The starting design is an antibody Fv that sits over a short helix and the neighbouring loops and strands of its target, a DUF1971 domain-containing protein from Alphaproteobacteria.

Target: MRNVLPDGVEKYAESPLFSEQTVPEKLISEHDLKAGVWGKLCVIDGTLEYHIPGGSHRSQLLKAGEYVVIEPQQVHFVKPVRNVQFKVEFYR

Starting design: VH: EVQLVESGGGLVQPGGSLRLSCAASGFTFSSYSMNWVRQAPGKGLEWVGQISIKLAGGTTHYAESVKGRFTISRDDSKNSLYLQMNSLKTEDTAVYYCARLDYSKYGLDYWGQGTTVTVSS VL: DIVMTQTPLSLSVTPGQPASISCKSSQSLLDDLLTTDLNWVLQKPGQSPQRLIYEVSSRVSGVPDRFSGSGSGTDFTLKISRVEAEDVGVYYCMQYKDGITFGQGTKLEIK

Computed backbone of the complex, before any changes:
């Protein structure tokens, strides 16, 4: 999984803090970010799985203080595991 | 290629029941929230309800006009969406479409051909 | 919940002329992921509905450049720069921020 943002992108927005009870259905369904938009999926508390589906399906468990970089147009989804609190930061 | 095929429409009397099916193919059905949308003769589109994926809890949401009478379910092993309609009223007469929700492209990206339900005495 | 109001409900347009359809929502369509949850749907005569524009202004693959969407917050517009005979049908705006609701539809005819 990618954990380094490319040089030259800057944060322009972030989501509210989500929990297991408030996570948008979009995030737990297969989706992607628009071309030119990068995400930083940040786990604040608990645990969350990050999934890249497909023939070579990949997943990573994220704990508090961990993050993953979401590439533009990369299909992905998340799965809350235990008492998670997380947010998404957006870069361009 | 994504395909959605509705079936189970027909003529039913007021107060009756009917069950619609939507057979899905060409995509990972279990990864998509699914919707029912209807269109009364000569009228516009009206959303009926949605069922989320199992990872989201498989929760259902309904338009106020059908709450308590209609139930949406899914069977991911059969790639099938269902609409159970009870206590039918004449105003439920419509063509019923199933449609896939695509959060990446935001909205209902694929629609079936529809199945016709007529509620008449 | 969120009410979608379209104007006009009917348009009769000479081929080659522009058309414009307004859609207003009862509340902002900006969601928690900073996406505006507004689509345009076209139903051609005798056909199932089809998605035309997503996220306010993005054209679905195969949709001609003469279709453009714009707007923000609660006010949205679909424009057709030069109407062609194949454009006839009923146009709906649609929100999916909280449930799904459609506008009443705008019937486009050629005169």
């Amino acid at each position: 999984m990618r954990n380094v943002l490319p040089d030259g992108v800057e944060k322009y927005a972030e989501s509210p803090l989500f929990s297991e009870q408030t996570v948008p259905e979009k995030l737990i369904s297969e989706h992607d970010l628009k071309a030119g938009v990068w995400g930083k999926l940040c786990v604040i508390d608990g645990t969350l799985e990050y999934h890249i589906p497909g023939g070579s399906h990949r997943s990573q468990l994220l704990k508090a203080g961990e993050y993953v970089v979401i590439e533009p147009q990369q299909v992905h989804f998340v799965k809350p595991v235990r008492n998670v609190q997380f947010k998404v930061e957006f870069y361009r | 290629e994504v395909q959605l095929v509705e079936s189970g429409g027909g003529l039913v009397q007021p107060g009756g029941s009917l069950r619609l099916s939507c057979a899905a193919s060409g995509f990972t059905f279990s990864s998509y929230s699914m919707n029912w949308v209807r269109q009364a003769p000569g009228k516009g589109l009206e959303w009926v309800g949605q069922i989320s994926i199992k990872l989201a809890g498989g929760t259902t949401h309904y338009a106020e006009s059908v709450k308590g009478r209609f139930t949406i379910s899914r069977d991911d092993s059969k790639n099938s969406l269902y609409l159970q309609m009870n206590s039918l009223k004449t105003e439920d007469t419509a063509v019923y479409y199933c449609a896939r929700l695509d959060y990446s492209k935001y909205g209902l990206d694929y629609w079936g051909q529809g199945t016709t339900v007529t509620v008449s005495s | 919940d969120i009410v979608m109001t379209q104007t006009p409900l009917s348009l009769s347009v000479t081929p080659g002329q522009p058309a414009s359809i307004s859609c207003k929502s009862s509340q902002s369509l900006l969601d928690d992921l900073l996406t505006t949850d507004l689509n345009w749907v076209l139903q051609k005569p005798g056909q199932s509905p089809q998605r035309l524009i997503y996220e306010v202004s993005s054209r679905v693959s195969g949709v001609p450049d003469r279709f453009s969407g714009s707007g923000s917050g609660t006010d949205f517009t679909l424009k057709i720069s030069r109407v062609e005979a194949e454009d006839v049908g009923v146009y709906y705006c649609m929100q999916y921020k909280d449930g799904i609701t459609f506008g009443q539809g705008t019937k486009l005819e050629i005169k």

All structures and binding outcomes here are computed, and none has been checked by measurement. Binder residues carry H: or L: for the heavy or light chain, target residues have no prefix, and numbering is sequential along each chain.

The heavy chain hydrogen-bonds to Glu25, Glu30 and Asp32. Both chains close around Lys26, through H:Tyr103, H:Tyr106, L:Leu33 and a salt bridge from L:Asp31. CDR-L1 extends to Ala13, Pro16 and Phe18, while L:Glu55 pairs with Lys34.

We begin with H:Ser31→Arg/H:Leu55→Arg/L:Gly99→Thr. The serine hydrogen-bonds to Glu30, the leucine rests on Phe77 and Lys79, and the glycine has no stable contact. Against the start, this mutant is predicted to be a far better binder. H:Arg31 forms a salt bridge with Glu30, and H:Arg55 lies along Ile28 and Phe77 while hydrogen-bonding to the Ile28 backbone. L:Thr99 stays unengaged, so the arginines are the likelier contributors. All three changes pass into the baseline, the design on which further mutants are built.

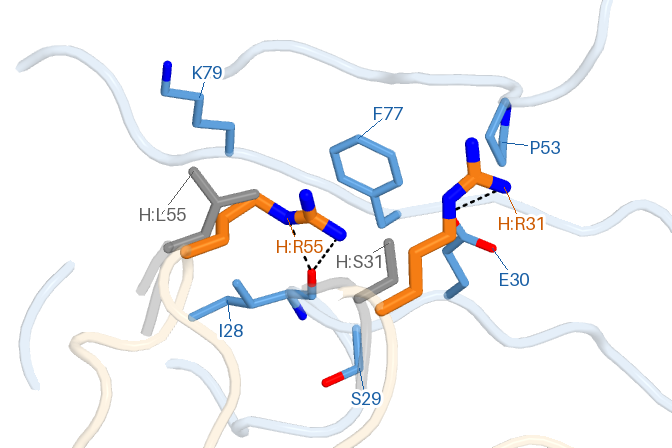
H:Leu55→Arg and H:Ser31→Arg near Ile28, Glu30 and Phe77, with old side chains gray, new ones orange and target residues blue. Each close-up shows one of several predicted models, with close polar atoms joined by dashes; only those that persist from model to model count as bonds in the text.

In H:Arg55→Ser/H:Tyr106→Arg/L:Tyr96→Leu, the outgoing arginine holds Ile28 and Phe77, H:Tyr106 hydrogen-bonds to Lys26, and L:Tyr96 makes no lasting contact. The model expects greatly diminished binding. Serine loses the arginine's contacts, and H:Arg106 meets Lys26 without the hydrogen bond, probably an uncomfortable pairing of like charges.

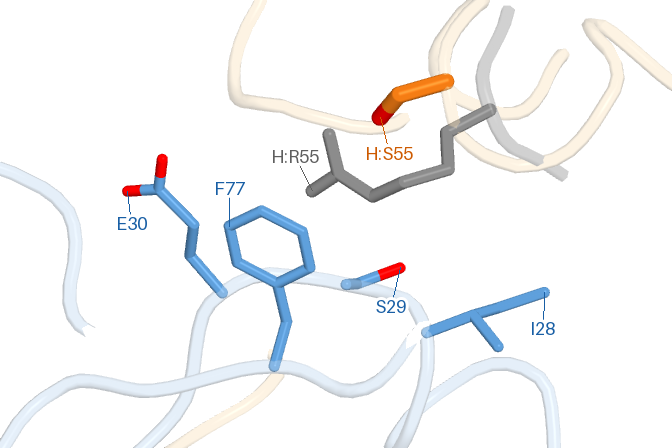
H:Arg55→Ser beside Ile28 and Phe77.

L:Asp37→Tyr replaces a CDR-L1 residue with no persistent target contact. It is expected to weaken the complex severely. The tyrosine only grazes Lys26, and although L:Thr35 gains a hydrogen bond there, H:Tyr106 and L:Leu33 lose their packing against that lysine. The ring may crowd its neighbours, and removing a nearby negative charge may also hurt.

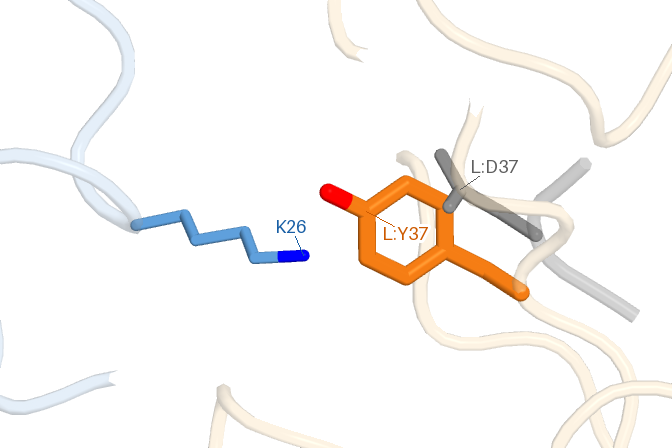
L:Asp37→Tyr beside Lys26.

Of the residues changed in H:Arg55→Ser/H:Lys105→Asn/L:Asp98→Glu, only the arginine engages the target, at Ile28 and Phe77. I'd call this a heavy loser for predicted binding. Serine scarcely reaches Phe77, and H:Tyr103 comes off Glu25. I suspect the missing arginine, though the other changes could act indirectly.

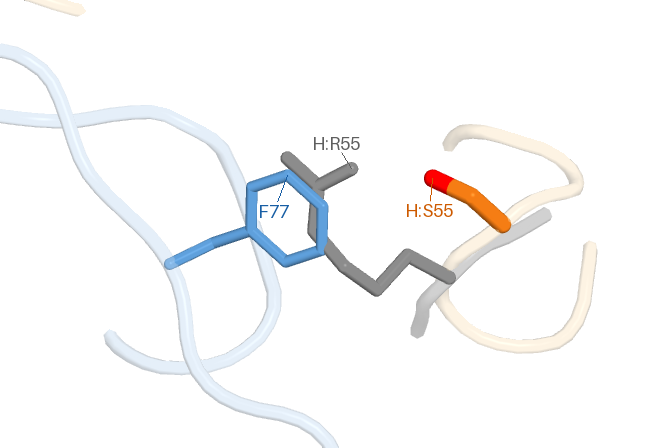
H:Arg55→Ser near Phe77, with the old binder laid onto the new pose.

L:Ser57→Asp alters a CDR-L2 serine that has no regular partner on the target. Predicted binding is about the same as the baseline's. The aspartate merely brushes Lys34, forming no salt bridge, and is not kept.

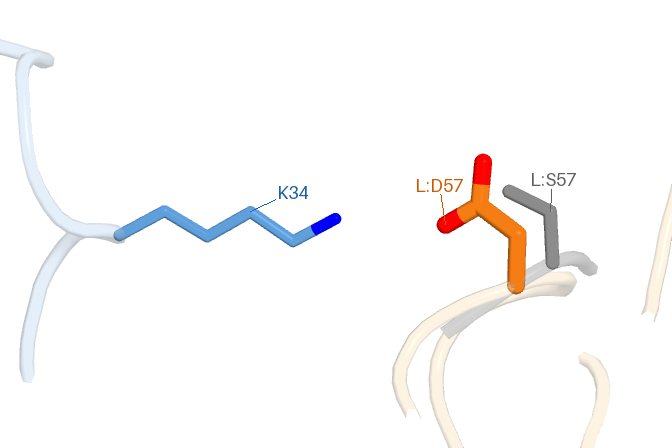
L:Ser57→Asp near Lys34.

H:Tyr106→Gln/L:Asp32→Glu/L:Leu34→Gly changes the tyrosine on Lys26, the aspartate on Pro16 and Phe18, and the leucine on Ala13. The model expects binding to fall sharply. Glutamate preserves the aspartate's contacts, but glutamine hardly meets Lys26 and glycine leaves Ala13, so lost packing is a plausible cause.

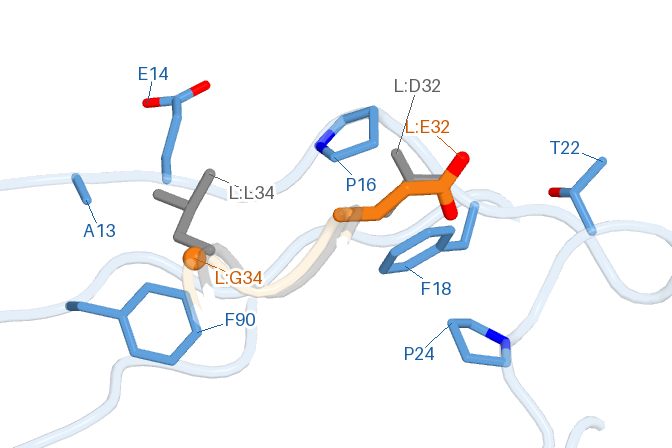
L:Asp32→Glu and L:Leu34→Gly near Ala13, Pro16 and Phe18.

H:Arg55→Lys/H:Tyr103→Leu/L:Glu55→Asp replaces the arginine on Ile28 and Phe77, the tyrosine spanning Glu25, Lys26 and Ser29, and the partner of Lys34. Expect a much weaker complex. Aspartate retains the salt bridge, but leucine keeps only Lys26, and lysine skims its site without the backbone hydrogen bond. Positive charge alone apparently cannot reproduce the arginine's hold.

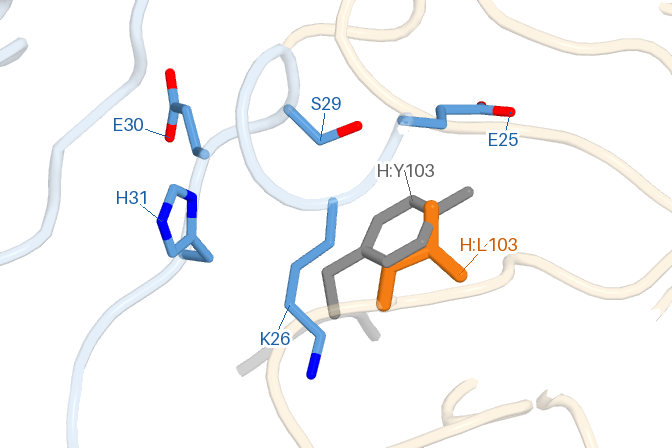
H:Tyr103→Leu beside Glu25, Lys26 and Ser29.

H:Arg55→Ile/H:Tyr103→Pro/L:Asp32→Glu revisits the same arginine and tyrosine, along with the aspartate on Pro16 and Phe18. On the prediction, I'd call it a loser by a wide margin. The model cannot place this mutant reliably, so there are no contacts to interpret, although proline might distort CDR-H3.

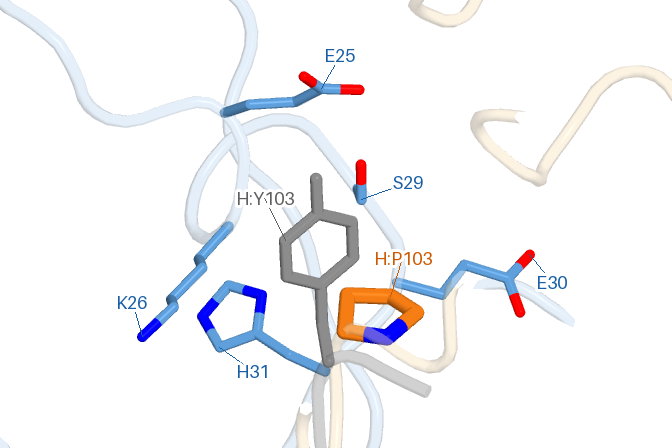
H:Tyr103→Pro with Glu25, Lys26 and Ser29.

In H:Arg55→Trp/L:Ser58→Asp/L:Thr99→Gly, the arginine on Ile28 and Phe77 changes alongside a serine that grazes Lys34 and an unengaged threonine. The result is predicted to be a far poorer binder than the baseline. Tryptophan covers Phe77 but gives up Ile28, and a new salt bridge from L:Asp58 to Lys34 does not rescue the combination.

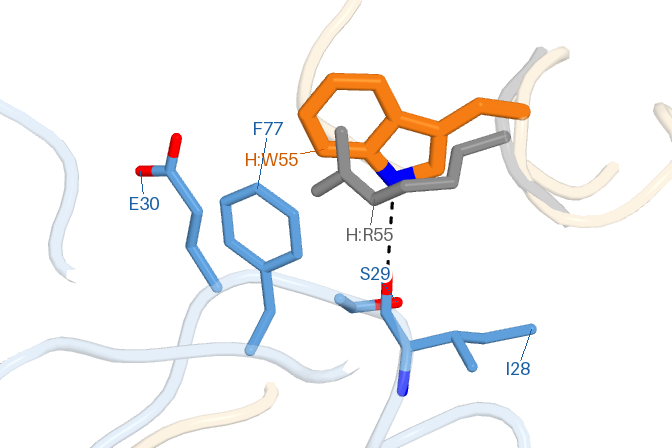
H:Arg55→Trp beside Ile28 and Phe77.

H:Arg31→Gln exchanges the salt-bridge partner of Glu30 for a neutral amide. The model expects essentially unaltered binding. Glutamine still lies against Glu30, which suggests that the charge pair is dispensable. The baseline keeps its arginine.

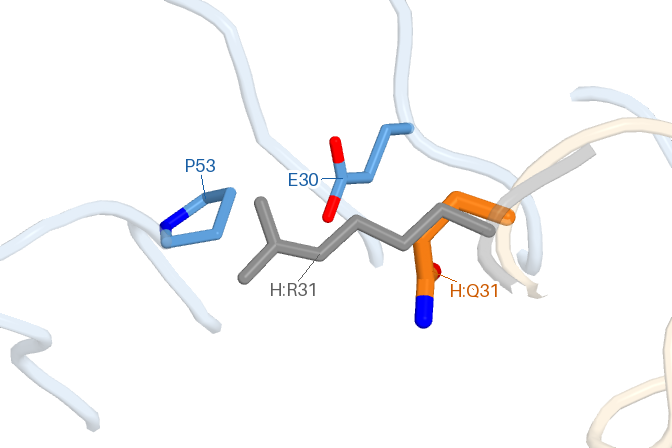
H:Arg31→Gln near Glu30 and Pro53.

H:Ile53→Val/H:Tyr106→Arg/L:Asp37→Asn involves an isoleucine against Ser29, the tyrosine on Lys26 and an aspartate without a firm contact. It is expected to weaken the complex. H:Arg106 now finds a salt bridge with Asp32, but valine nearly loses Ser29 and L:Leu33 leaves Pro24. The lost packing, including the tyrosine's, may outweigh the new pair.

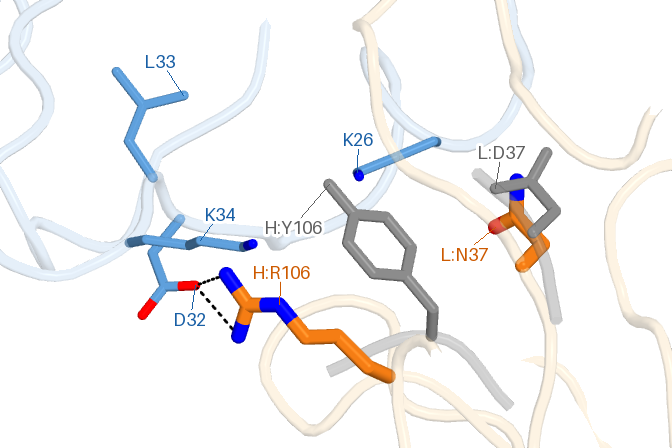
H:Tyr106→Arg and L:Asp37→Asn near Lys26, Asp32 and Lys34.

H:Tyr103→Leu/L:Leu33→Met/L:Leu34→Thr changes the tyrosine over the helix, the leucine among Phe18, Pro24, Lys26 and Leu27, and its neighbour on Ala13. I'd count this a loser for modelled binding. Methionine trades Phe18 and Pro24 for Val88 and Phe90, threonine moves to Phe90, and H:Leu103 lacks the Ser29 contact and the hydrogen bond to Glu25. With new bonds also forming at Lys26, the contacts give no clear explanation.

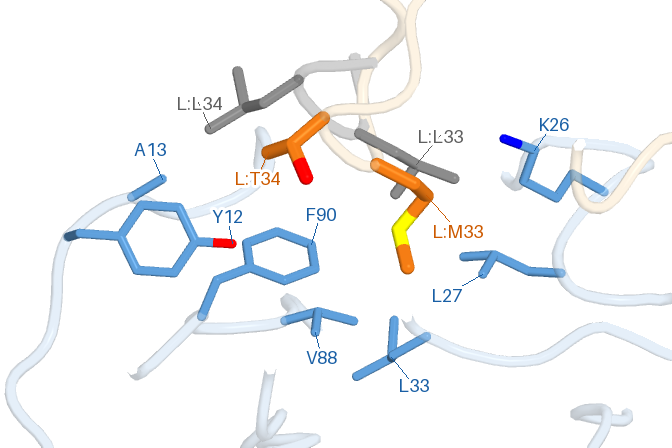
L:Leu33→Met and L:Leu34→Thr near Ala13, Leu27, Val88 and Phe90.

H:Arg55→Ser/L:Leu33→Phe/L:Leu34→Tyr makes those two leucines aromatic and shortens the residue on Ile28 and Phe77. Against the baseline, it is predicted to bind far less well. Both rings keep the leucines' contacts, and phenylalanine adds Phe90, but serine has only a glancing touch on Ile28 and H:Arg31 loses its salt bridge. Since the serine appears in other poor mutants, I cannot judge the rings separately.

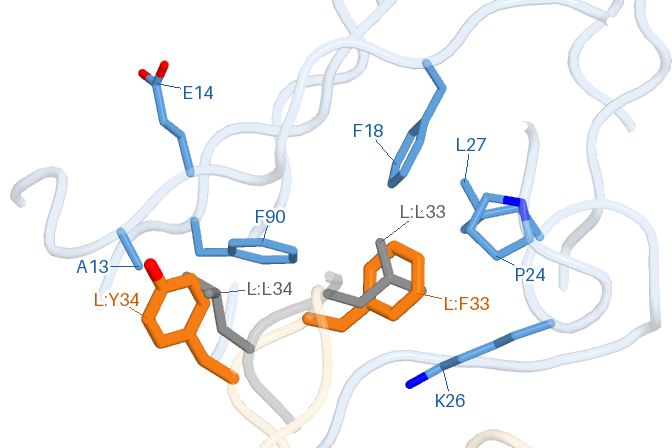
L:Leu33→Phe and L:Leu34→Tyr near Ala13, Phe18, Leu27 and Phe90.

H:Tyr103→Thr changes only the tyrosine that hydrogen-bonds to Glu25 and covers Lys26 and Ser29. The model expects diminished binding. Threonine touches Glu30 instead, and new light-chain salt bridges to Lys26 do not compensate. The large ring probably matters for its reach across the helix.

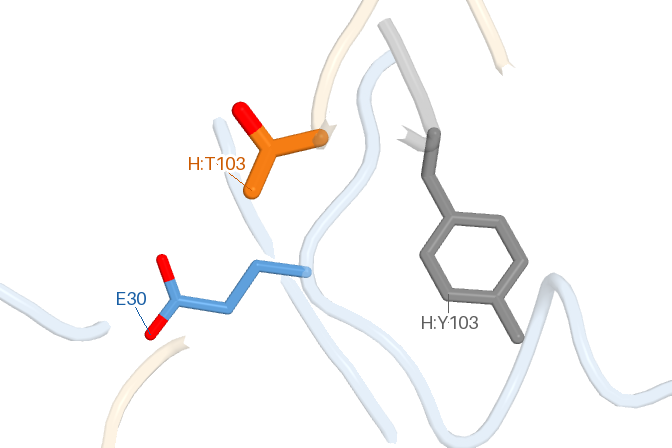
H:Tyr103→Thr near Glu30, with the old binder laid onto the new pose.

L:Thr35→Phe replaces a CDR-L1 threonine that just brushes Lys26. It is expected to strengthen the complex greatly. The ring settles against Asp32, Leu33 and Lys34, probably burying loop surface that threonine could not reach. H:Tyr106 gains a hydrogen bond to Asp32 as H:Ser104 loses one, and H:Arg55 extends to Lys79. H:Tyr103 gives up its hydrogen bond to Glu25, so that bond seems not to be essential. The change is kept.

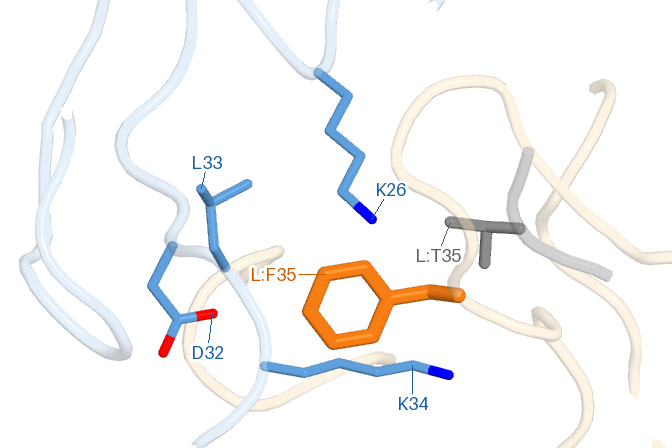
L:Thr35→Phe beside Lys26, Asp32, Leu33 and Lys34.

The best design is therefore H:Ser31→Arg/H:Leu55→Arg/L:Thr35→Phe/L:Gly99→Thr. It has a confidently modelled interface and is predicted to bind far better than the start.

Final design: VH: EVQLVESGGGLVQPGGSLRLSCAASGFTFSRYSMNWVRQAPGKGLEWVGQISIKRAGGTTHYAESVKGRFTISRDDSKNSLYLQMNSLKTEDTAVYYCARLDYSKYGLDYWGQGTTVTVSS VL: DIVMTQTPLSLSVTPGQPASISCKSSQSLLDDLLFTDLNWVLQKPGQSPQRLIYEVSSRVSGVPDRFSGSGSGTDFTLKISRVEAEDVGVYYCMQYKDTITFGQGTKLEIK

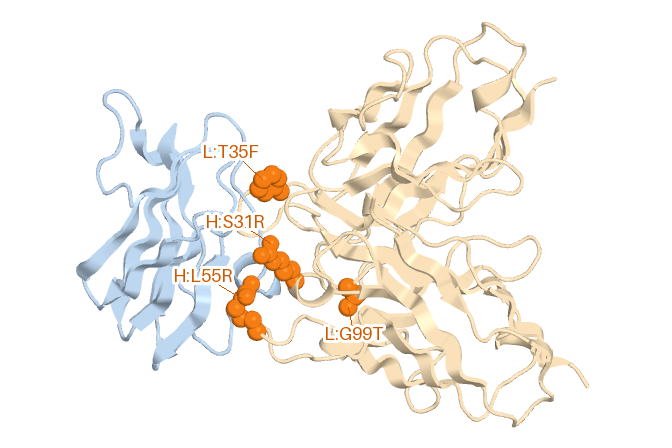
The final complex, with the target pale blue, the binder pale orange and side chains that differ from the start as orange spheres.

For this target, the predictions favor close packing over the Glu25–Ile28 helix and the loop that follows it. Single changes give the firmest evidence, supporting L:Phe35 against Asp32–Lys34 and H:Tyr103 across Lys26 and Ser29. H:Arg55 also looks valuable, combining a long side chain on Phe77 with a hydrogen bond to the Ile28 backbone. Every mutant replacing it is predicted to bind far worse, though each carries other changes too. On similarly mixed evidence, I would retain H:Tyr106 and the nonpolar L:Leu33 and L:Leu34, which end up against Leu27, Phe90 and Tyr12.

The favored design keeps the acidic L:Asp31 and L:Glu55 opposite Lys26 and Lys34, but other charges seem to offer little: glutamine serves about as well as H:Arg31, and L:Asp57 brings no clear gain. The predictions argue against tyrosine in place of L:Asp37, against shrinking H:Tyr103, and, more tentatively, against trading established packing for a new salt bridge.